The target is an OmpR/PhoB-type domain-containing protein from Enterococcus, and the sequence used may be just one domain of it.

Target sequence: MEQEKLLLTIEDCTLAADQYSVELCAKELMILIKLFTTKDTKAFVSPVTLNEEIWKEDQFRGKRDSQKIRYYLFRMRKKIEESLKIKDFFYSVHGKGYKMNDSIDLKIQIVKE

The starting design is a minibinder of 73 residues: MKKKRKVVEATEEDLKVIQSAILIFEKLGKKSGKASDISPKETRKYLRAFFQIRREGGLDDFIKRAEAAVASQ

Structure prediction before any mutation:
Amino acid sequence: MEQEKLLLTIEDCTLAADQYSVELCAKELMILIKLFTTKDTKAFVSPVTLNEEIWKEDQFRGKRDSQKIRYYLFRMRKKIEESLKIKDFFYSVHGKGYKMNDSIDLKIQIVKE
Amino acid sequence: MKKKRKVVEATEEDLKVIQSAILIFEKLGKKSGKASDISPKETRKYLRAFFQIRREGGLDDFIKRAEAAVASQ
């Protein structure tokens, strides 16, 4: 199976695939990093985790918070996929959460000097 | 003379520092009354400043300088 090679340059807030790129806002960048650090584990990024870490909410208020998070991730995924001309950046599993697709080979880099 | 910047792959420690920096940026944004996401342009500005100060070894002073810089905008 072919992999999509993506590059995130932190200081530019830019995610790139070949000649295409997209700029990310702070919350999108945080979500992307969380998906990246969880990708090679068996865990999913749960809506509760996103609410606590990204939205800074102490309480998960059921359907309202899950719909807010689902809508945000839906928009984020479409933005990335349409801008970079890729498919299936991440997926969701009911009751577990979100996970970056195995077909995605993401590298995250910083400027060293 | 132009210097070409060198890039390296971010370590897990780098990613933790980045997450901490973004949390500081969002906290400062809330103090200024902003309700929306920090834009890519603002995030890029703050992250570039943050990493430059980190490379120079002035991290403890960074919080004070970042708050002052945001307030002056």
């Amino acid at each position: 199976m072919e992999q999509e090679k993506l590059l995130l340059t932190i200081e530019d807030c830019t995610l790139a695939a070949d000649q295409y790129s997209v700029e990310l806002c702070a919350k999108e960048l945080m979500i992307l990093i969380k998906l990246f650090t969880t990708k090679d584990t068996k865990a999913f990024v749960s809506p509760v985790t996103l609410n606590e870490e990204i939205w800074k909410e102490d309480q998960f208020r059921g359907k309202r918070d899950s719909q807010k998070i689902r809508y945000y991730l839906f928009r984020m995924r479409k933005k990335i996929e349409e801008s970079l001309k890729i498919k299936d950046f991440f997926y969701s599993v009911h009751g577990k959460g979100y996970k970056m697709n195995d077909s995605i080979d993401l590298k995250i880099q910083i400027v060293k000097e | 003379m132009k210097k070409k910047r060198k890039v390296v792959e971010a370590t897990e420690e780098d990613l933790k520092v980045i997450q901490s920096a973004i949390l500081i940026f969002e906290k400062l944004g809330k103090k200024s009354g902003k309700a929306s996401d920090i834009s890519p342009k603002e995030t890029r500005k703050y992250l570039r400043a943050f990493f430059q100060i980190r490379r120079e070894g002035g991290l403890d002073d960074f919080i004070k300088r970042a708050e002052a810089a945001v307030a002056s905008q």

The site combines a strand with a neighbouring helical surface. The target's strand from Ile108 to Lys112 pairs with a short binder strand. The binder's first helix lies against the target's Leu29, Met30 and Ile33, while its second helix faces the target's Glu11, Asp12 and Glu23.

All structures and binding outcomes here are predictions from modelled complexes, not measurements. Each mutant carries replacements in the binder and is compared with the reference, the best design so far.

## Mutant 1: E9N and R55K

Problem: Would you expect E9N with R55K to destabilise the complex?

Solution: No, its stability likely stays the same, and the starting design remains the reference. On the binder's strand, Asn9 only grazes the target, as Glu9 does. In the second helix, Lys55 still rests against the target's Glu113 but lacks the arginine's hydrogen bond to the target's Val111 backbone. That bond appears dispensable here.

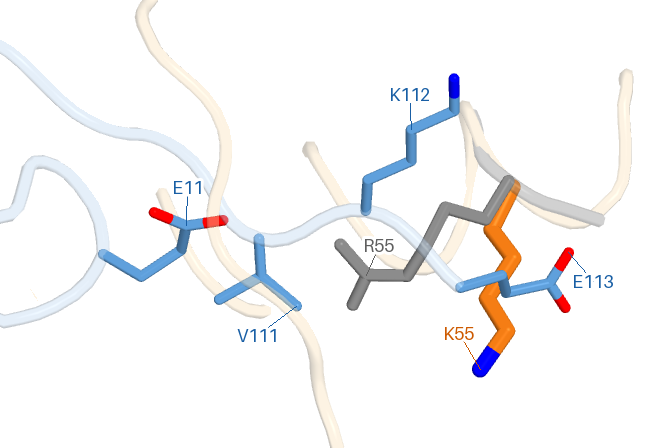
R55K near the target's Glu11, Val111, Lys112 and Glu113, with the old side chain gray, the new one orange and target residues blue. Dashes in these pictures mark polar contacts in a single prediction; the discussion ignores those that don't recur across predictions.

## Mutant 2: V8A

Problem: With V8A, would the binder hold the target more firmly?

Solution: No, the predicted hold is about as firm, so the reference stands. Alanine gives up valine's packing on the target's Ile110 but keeps the backbone hydrogen bond to it and still touches the target's Lys112. Strand pairing uses main-chain atoms, which may explain why a smaller side chain suffices.

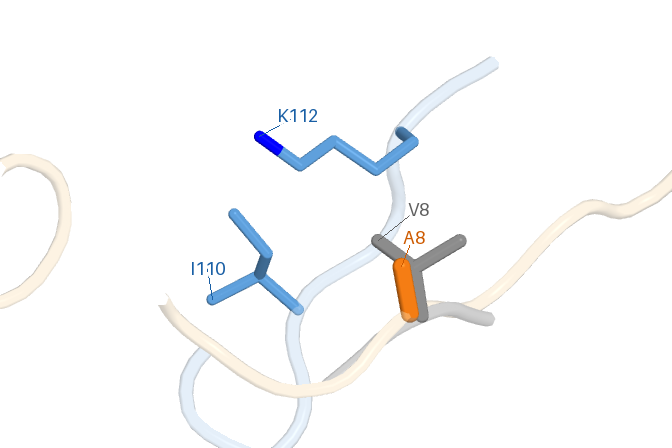
V8A beside the target's Ile110 and Lys112.

## Mutant 3: R5L

Problem: Is the R5L mutant worse at binding than the reference?

Solution: No, they are predicted to be comparable, and R5L is not kept. In the loop before the binder's strand, Arg5 lies against the target's Val111, and leucine also reaches the target's Glu113. The binder's Asp14 gains a salt bridge to the target's Lys112, but its Val7 and Val8 lose some packing, so the changes may cancel.

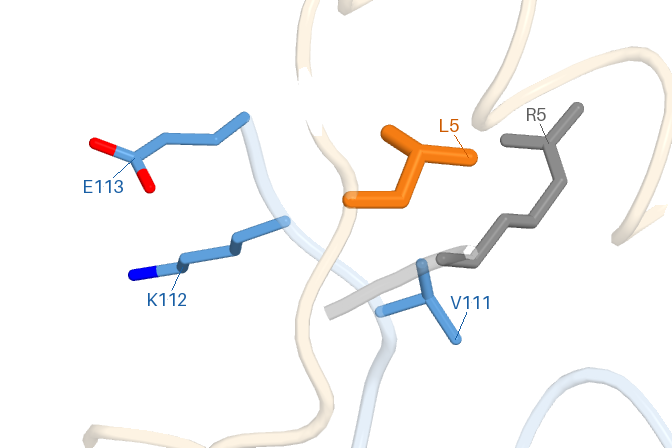
R5L with the target's Val111, Lys112 and Glu113, the old binder laid onto the new pose.

## Mutant 4: P40N

Problem: Could P40N give the binder a tighter hold?

Solution: No, the modelled hold is looser, and proline stays. In the binder's second helix, Pro40 sits against the target's Glu23, Leu24 and Cys25. Asparagine loses Leu24, and the binder's Ile38 and Thr43 no longer hydrogen-bond to the target's Ala26 backbone. Proline's rigid ring probably keeps this stretch in position for those bonds.

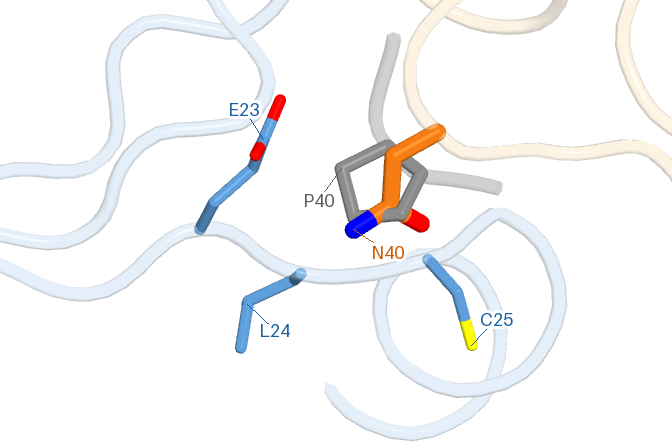
P40N against the target's Glu23, Leu24 and Cys25.

## Mutant 5: K30Y

Problem: Does the binder bind better with K30Y?

Solution: No, predicted binding is about the same, leaving the reference unchanged. Neither lysine nor tyrosine at this position in the binder's first helix makes steady contact with the target. An aromatic ring presumably adds little without a surface to cover.

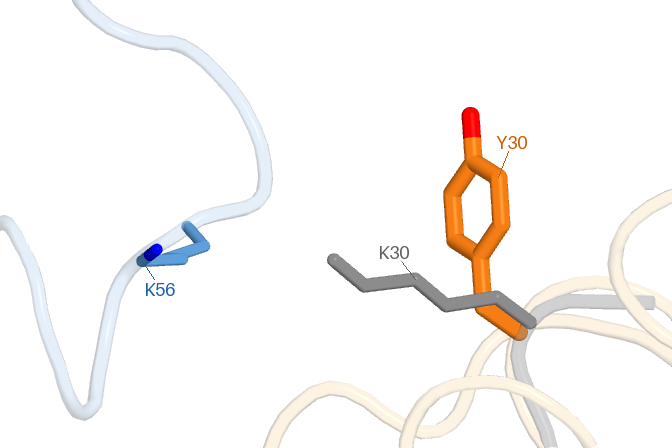
K30Y shown with the target's Lys56.

## Mutant 6: R5D and D37G

Problem: Does R5D with D37G damage the interface?

Solution: Yes, binding likely suffers, and both are dropped. Unlike Arg5, the binder's Asp5 does not settle on the target's Val111. In the loop between the binder's helices, Asp37 contacts the target's Cys25, Lys27 and Tyr72, hydrogen-bonding to the tyrosine. Glycine loses all of this, and the neighbouring Ile38 loses its backbone bond to the target's Ala26. A floppier loop is a plausible cause, but the replacements cannot be judged separately.

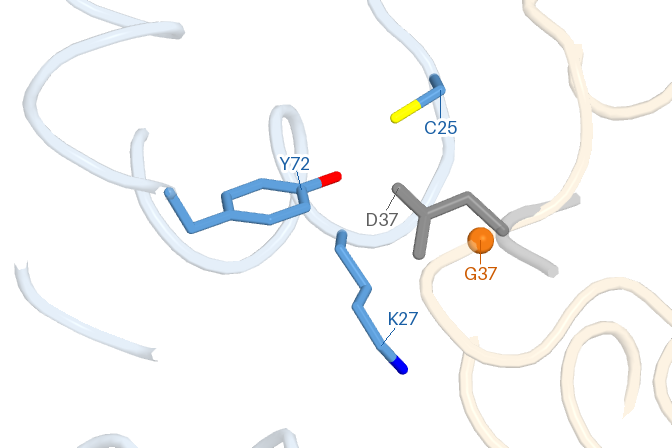
D37G near the target's Cys25, Lys27 and Tyr72.

## Mutant 7: V8M and R55F

Problem: Would you expect V8M with R55F to destabilise the complex?

Solution: Yes, it is likely far less stable, so neither is kept. On the binder's strand, Met8 retains valine's contacts with the target's Ile110 and Lys112. The binder's Phe55 loses the arginine's hold on the target's Val111 and Glu113. Since lysine is tolerated there, a flexible, positive side chain may suit this acidic neighbourhood, although methionine could share the blame.

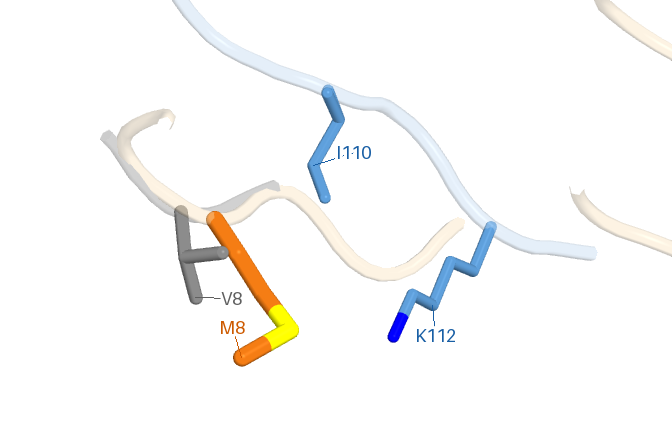
V8M beside the target's Ile110 and Lys112.

## Mutant 8: T43F and R48Y

Problem: With T43F and R48Y in its second helix, would the binder hold on more firmly?

Solution: No, it is predicted to hold less firmly, and the reference stands. Phe43 touches the target's Cys13 and Leu29 but cannot make threonine's hydrogen bond to the target's Ala26 backbone. Tyr48 bonds to the target's Glu113, giving up arginine's salt bridge with the target's Asp12 and its bond to the Glu11 backbone. The rings seem poor substitutes for these polar links, though either could be responsible.

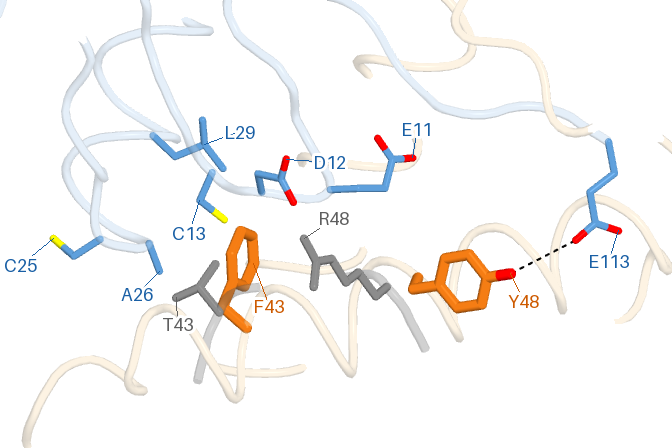
T43F and R48Y among the target's Glu11, Asp12, Cys13, Cys25, Ala26, Leu29 and Glu113.

## Mutant 9: R5M

Problem: Is the R5M mutant worse at binding than the reference?

Solution: No, the prediction is comparable, and arginine stays. Methionine extends this loop position's contact from the target's Val111 to its Lys112 and Glu113, while the binder's Val7 slips off Val111. As with leucine, touching more of the strand's end brings no clear benefit.

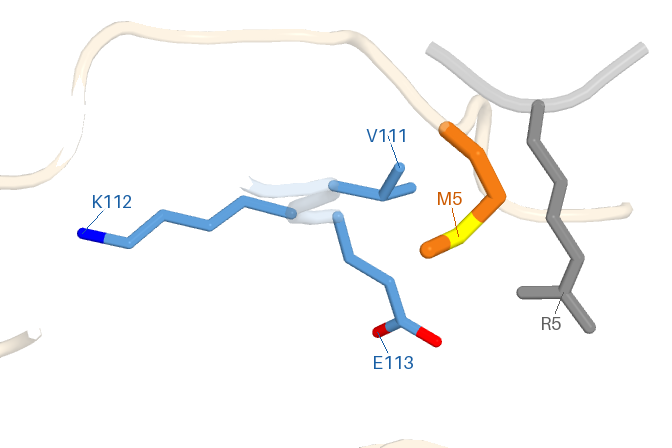
R5M with the target's Val111, Lys112 and Glu113, the old binder laid onto the new pose.

## Mutant 10: F51L

Problem: Could F51L give the binder a tighter hold?

Solution: Yes, the predicted hold is tighter, and this mutant becomes the reference. In the binder's second helix, Phe51 meets the target's Ile10, Glu11 and Ile110, whereas leucine no longer reaches Ile10. Packing on Ile110 also shifts from the binder's Val8 to its Ala10. The smaller side chain may let the surfaces settle together more easily, but the contacts alone do not explain the gain.

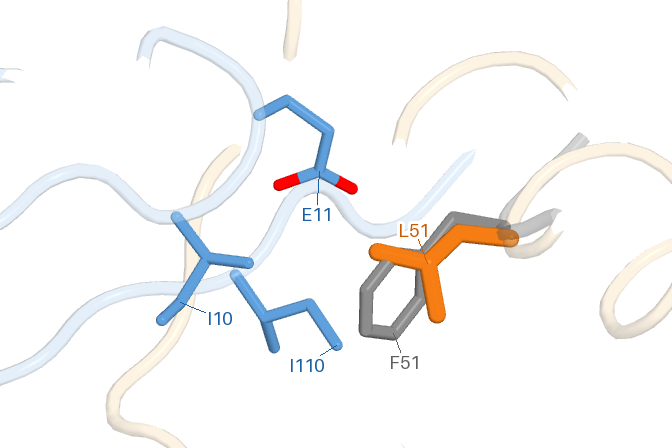
F51L near the target's Ile10, Glu11 and Ile110.

## Mutant 11: E9R

Problem: Does the binder bind better with E9R?

Solution: No, modelled binding is about the same, so F51L alone carries forward. The binder's Glu9 only brushes the target's strand. Arginine leans on the target's Lys107, but this brings like charges together, perhaps offsetting the added contact.

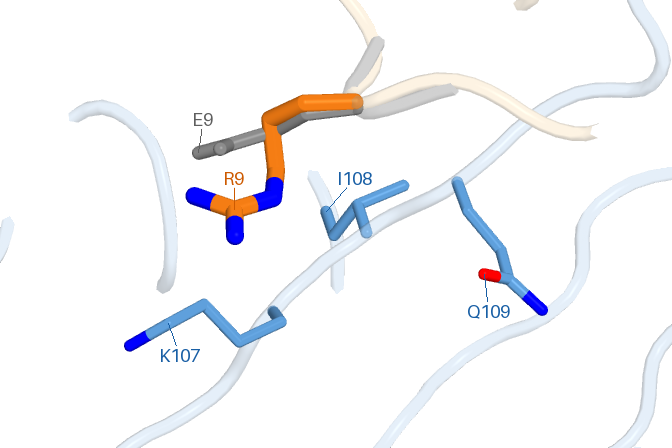
E9R alongside the target's Lys107, Ile108 and Gln109.

## Mutant 12: E9D and A10Q

Problem: Does E9D with A10Q damage the interface?

Solution: Yes, binding likely suffers greatly, and both are dropped. The mutant cannot be placed reliably on the target, so its contacts are unknown. In the reference, Ala10 follows the binder's strand, forms a backbone hydrogen bond with the target's Ile108 and nestles against Ile108 and Ile110. Glutamine may be too long and polar for this spot, though this pair does not separate its effect from that of E9D.

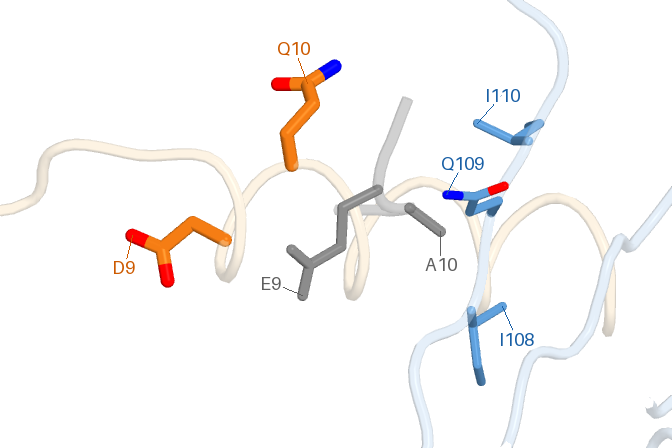
A10Q and E9D near the target's Ile108, Gln109 and Ile110, the mutant laid onto the earlier design's pose.

## Mutant 13: R44L

Problem: Would you expect R44L to destabilise the complex?

Solution: Yes, the predicted loss is large, and arginine stays. From the binder's second helix, Arg44 lies on the target's Asp12 and forms a salt bridge with its Glu23. Leucine touches the target's Glu11 and Asp12 but cannot pair with any of these acids. The binder's Arg48 also loses its bond to the Glu11 backbone. This acidic patch appears to need a positive partner.

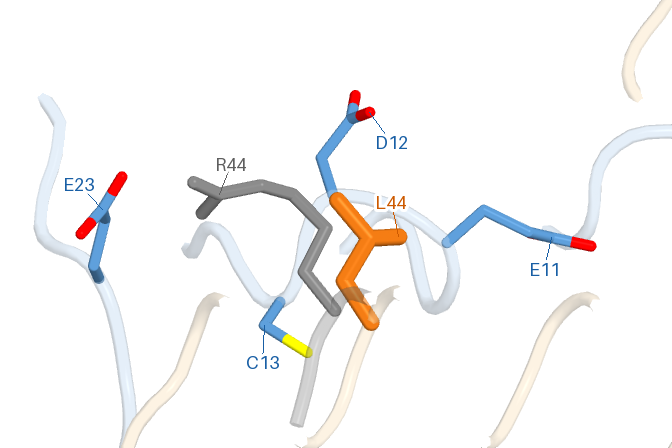
R44L facing the target's Glu11, Asp12, Cys13 and Glu23.

## Mutant 14: K6E and D37V

Problem: With K6E and D37V, would the binder hold on more firmly?

Solution: No, a weaker hold is predicted, and the reference stands. On the binder's strand, Glu6 keeps lysine's backbone bond to the target's Lys112. In the loop, Val37 loses the aspartate's contacts with the target's Cys25, Lys27 and Tyr72. Both mutants lacking Asp37 fare worse, which suggests it matters, although each carries another replacement.

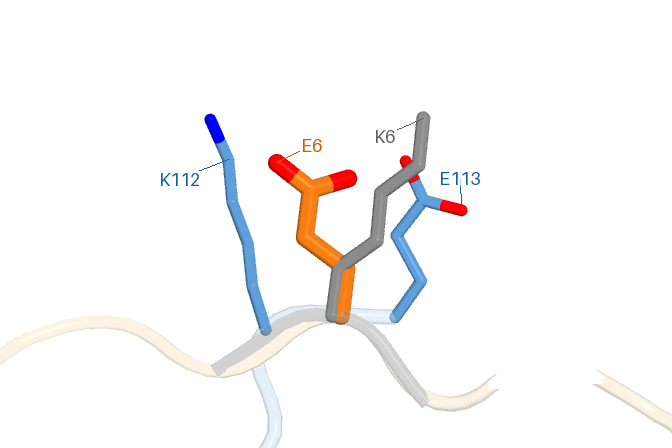
K6E near the target's Lys112 and Glu113.

## Mutant 15: I38M

Problem: Is the I38M mutant worse at binding than the reference?

Solution: No, they are computed to be comparable, and I38M is not adopted. Like isoleucine, methionine in this binder loop packs against the target's Ala26 and keeps the backbone bond to it. The binder's Asp37 gains a salt bridge with the target's Lys27, while its Ala10 and Leu51 leave the target's Ile110. Either hydrophobic side chain seems adequate.

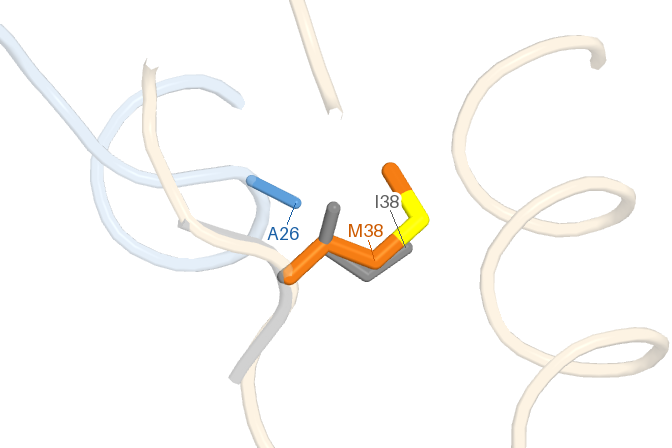
I38M against the target's Ala26.

## Mutant 16: E9D

Problem: Could E9D alone give the binder a tighter hold?

Solution: No, the predicted hold stays similar, and the reference is unchanged. Aspartate touches the target's Lys107 and hydrogen-bonds to its Gln109, where glutamate makes only glancing contact. This strand position appears permissive. The result also points to A10Q as the main problem in mutant 12, alone or in combination with E9D.

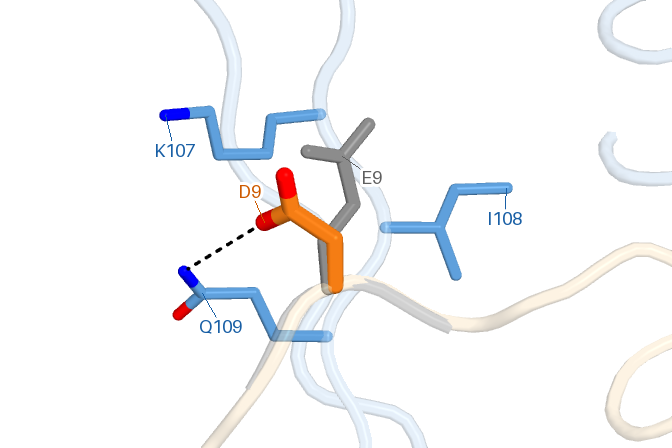
E9D alongside the target's Lys107, Ile108 and Gln109.

## Mutant 17: Q19F and I38L

Problem: Does the binder bind better with Q19F and I38L?

Solution: Yes, predicted binding is better, and this mutant becomes the reference. In the binder's first helix, Gln19 touches the target's Met30 and Ile33. Phenylalanine keeps both and reaches the target's Lys34 and Ile54, covering a largely hydrophobic surface. The binder's Leu38 preserves isoleucine's packing and backbone bond with the target's Ala26. The ring's wider reach is a plausible explanation, but neither replacement is tested alone.

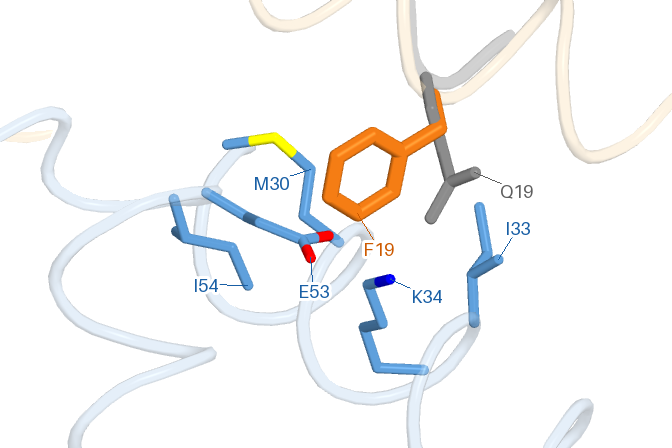
Q19F among the target's Met30, Ile33, Lys34, Glu53 and Ile54.

## What the target asks of a binder

The best design overall combines Q19F, I38L and F51L, and is predicted to bind far better than the starting design.

Final sequence: MKKKRKVVEATEEDLKVIFSAILIFEKLGKKSGKASDLSPKETRKYLRAFLQIRREGGLDDFIKRAEAAVASQ

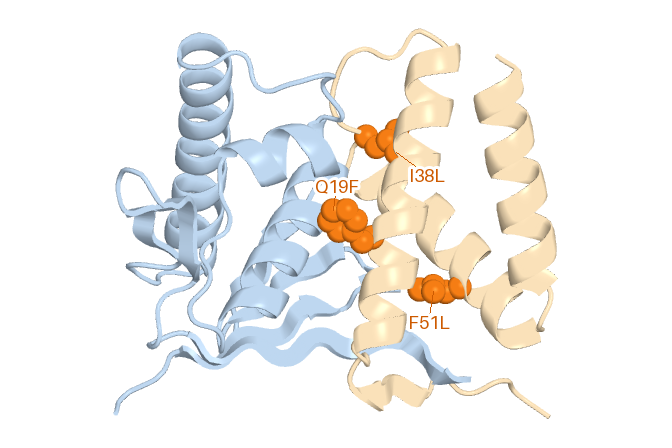
The whole final complex, with the target pale blue, the binder pale orange and side chains that differ from the start as orange spheres.

The predictions favor backbone pairing with the target's strand through binder positions 6, 8 and 10, with a small residue at 10. They favor hydrophobic cover for the target's helical surface from the binder's Leu15, Phe19, Ile22 and Leu23, and leucine over phenylalanine at binder position 51.

Around the target's Ala26, the favored binder has Asp37 reaching the target's Tyr72, a hydrophobic residue at 38, rigid Pro40 and hydrogen-bonding Thr43. Opposite the target's acidic residues, it has positive side chains, most clearly Arg44 and probably also at 48 and 55. The single replacements tried at binder positions 5, 9 and 30 make little predicted difference.

The models argue against a hydrophobic residue in place of the binder's Arg44 and against losing its Pro40. Less certainly, because the evidence comes from paired replacements, they disfavor glutamine at 10, removal of Asp37, and aromatic rings at 43, 48 and 55.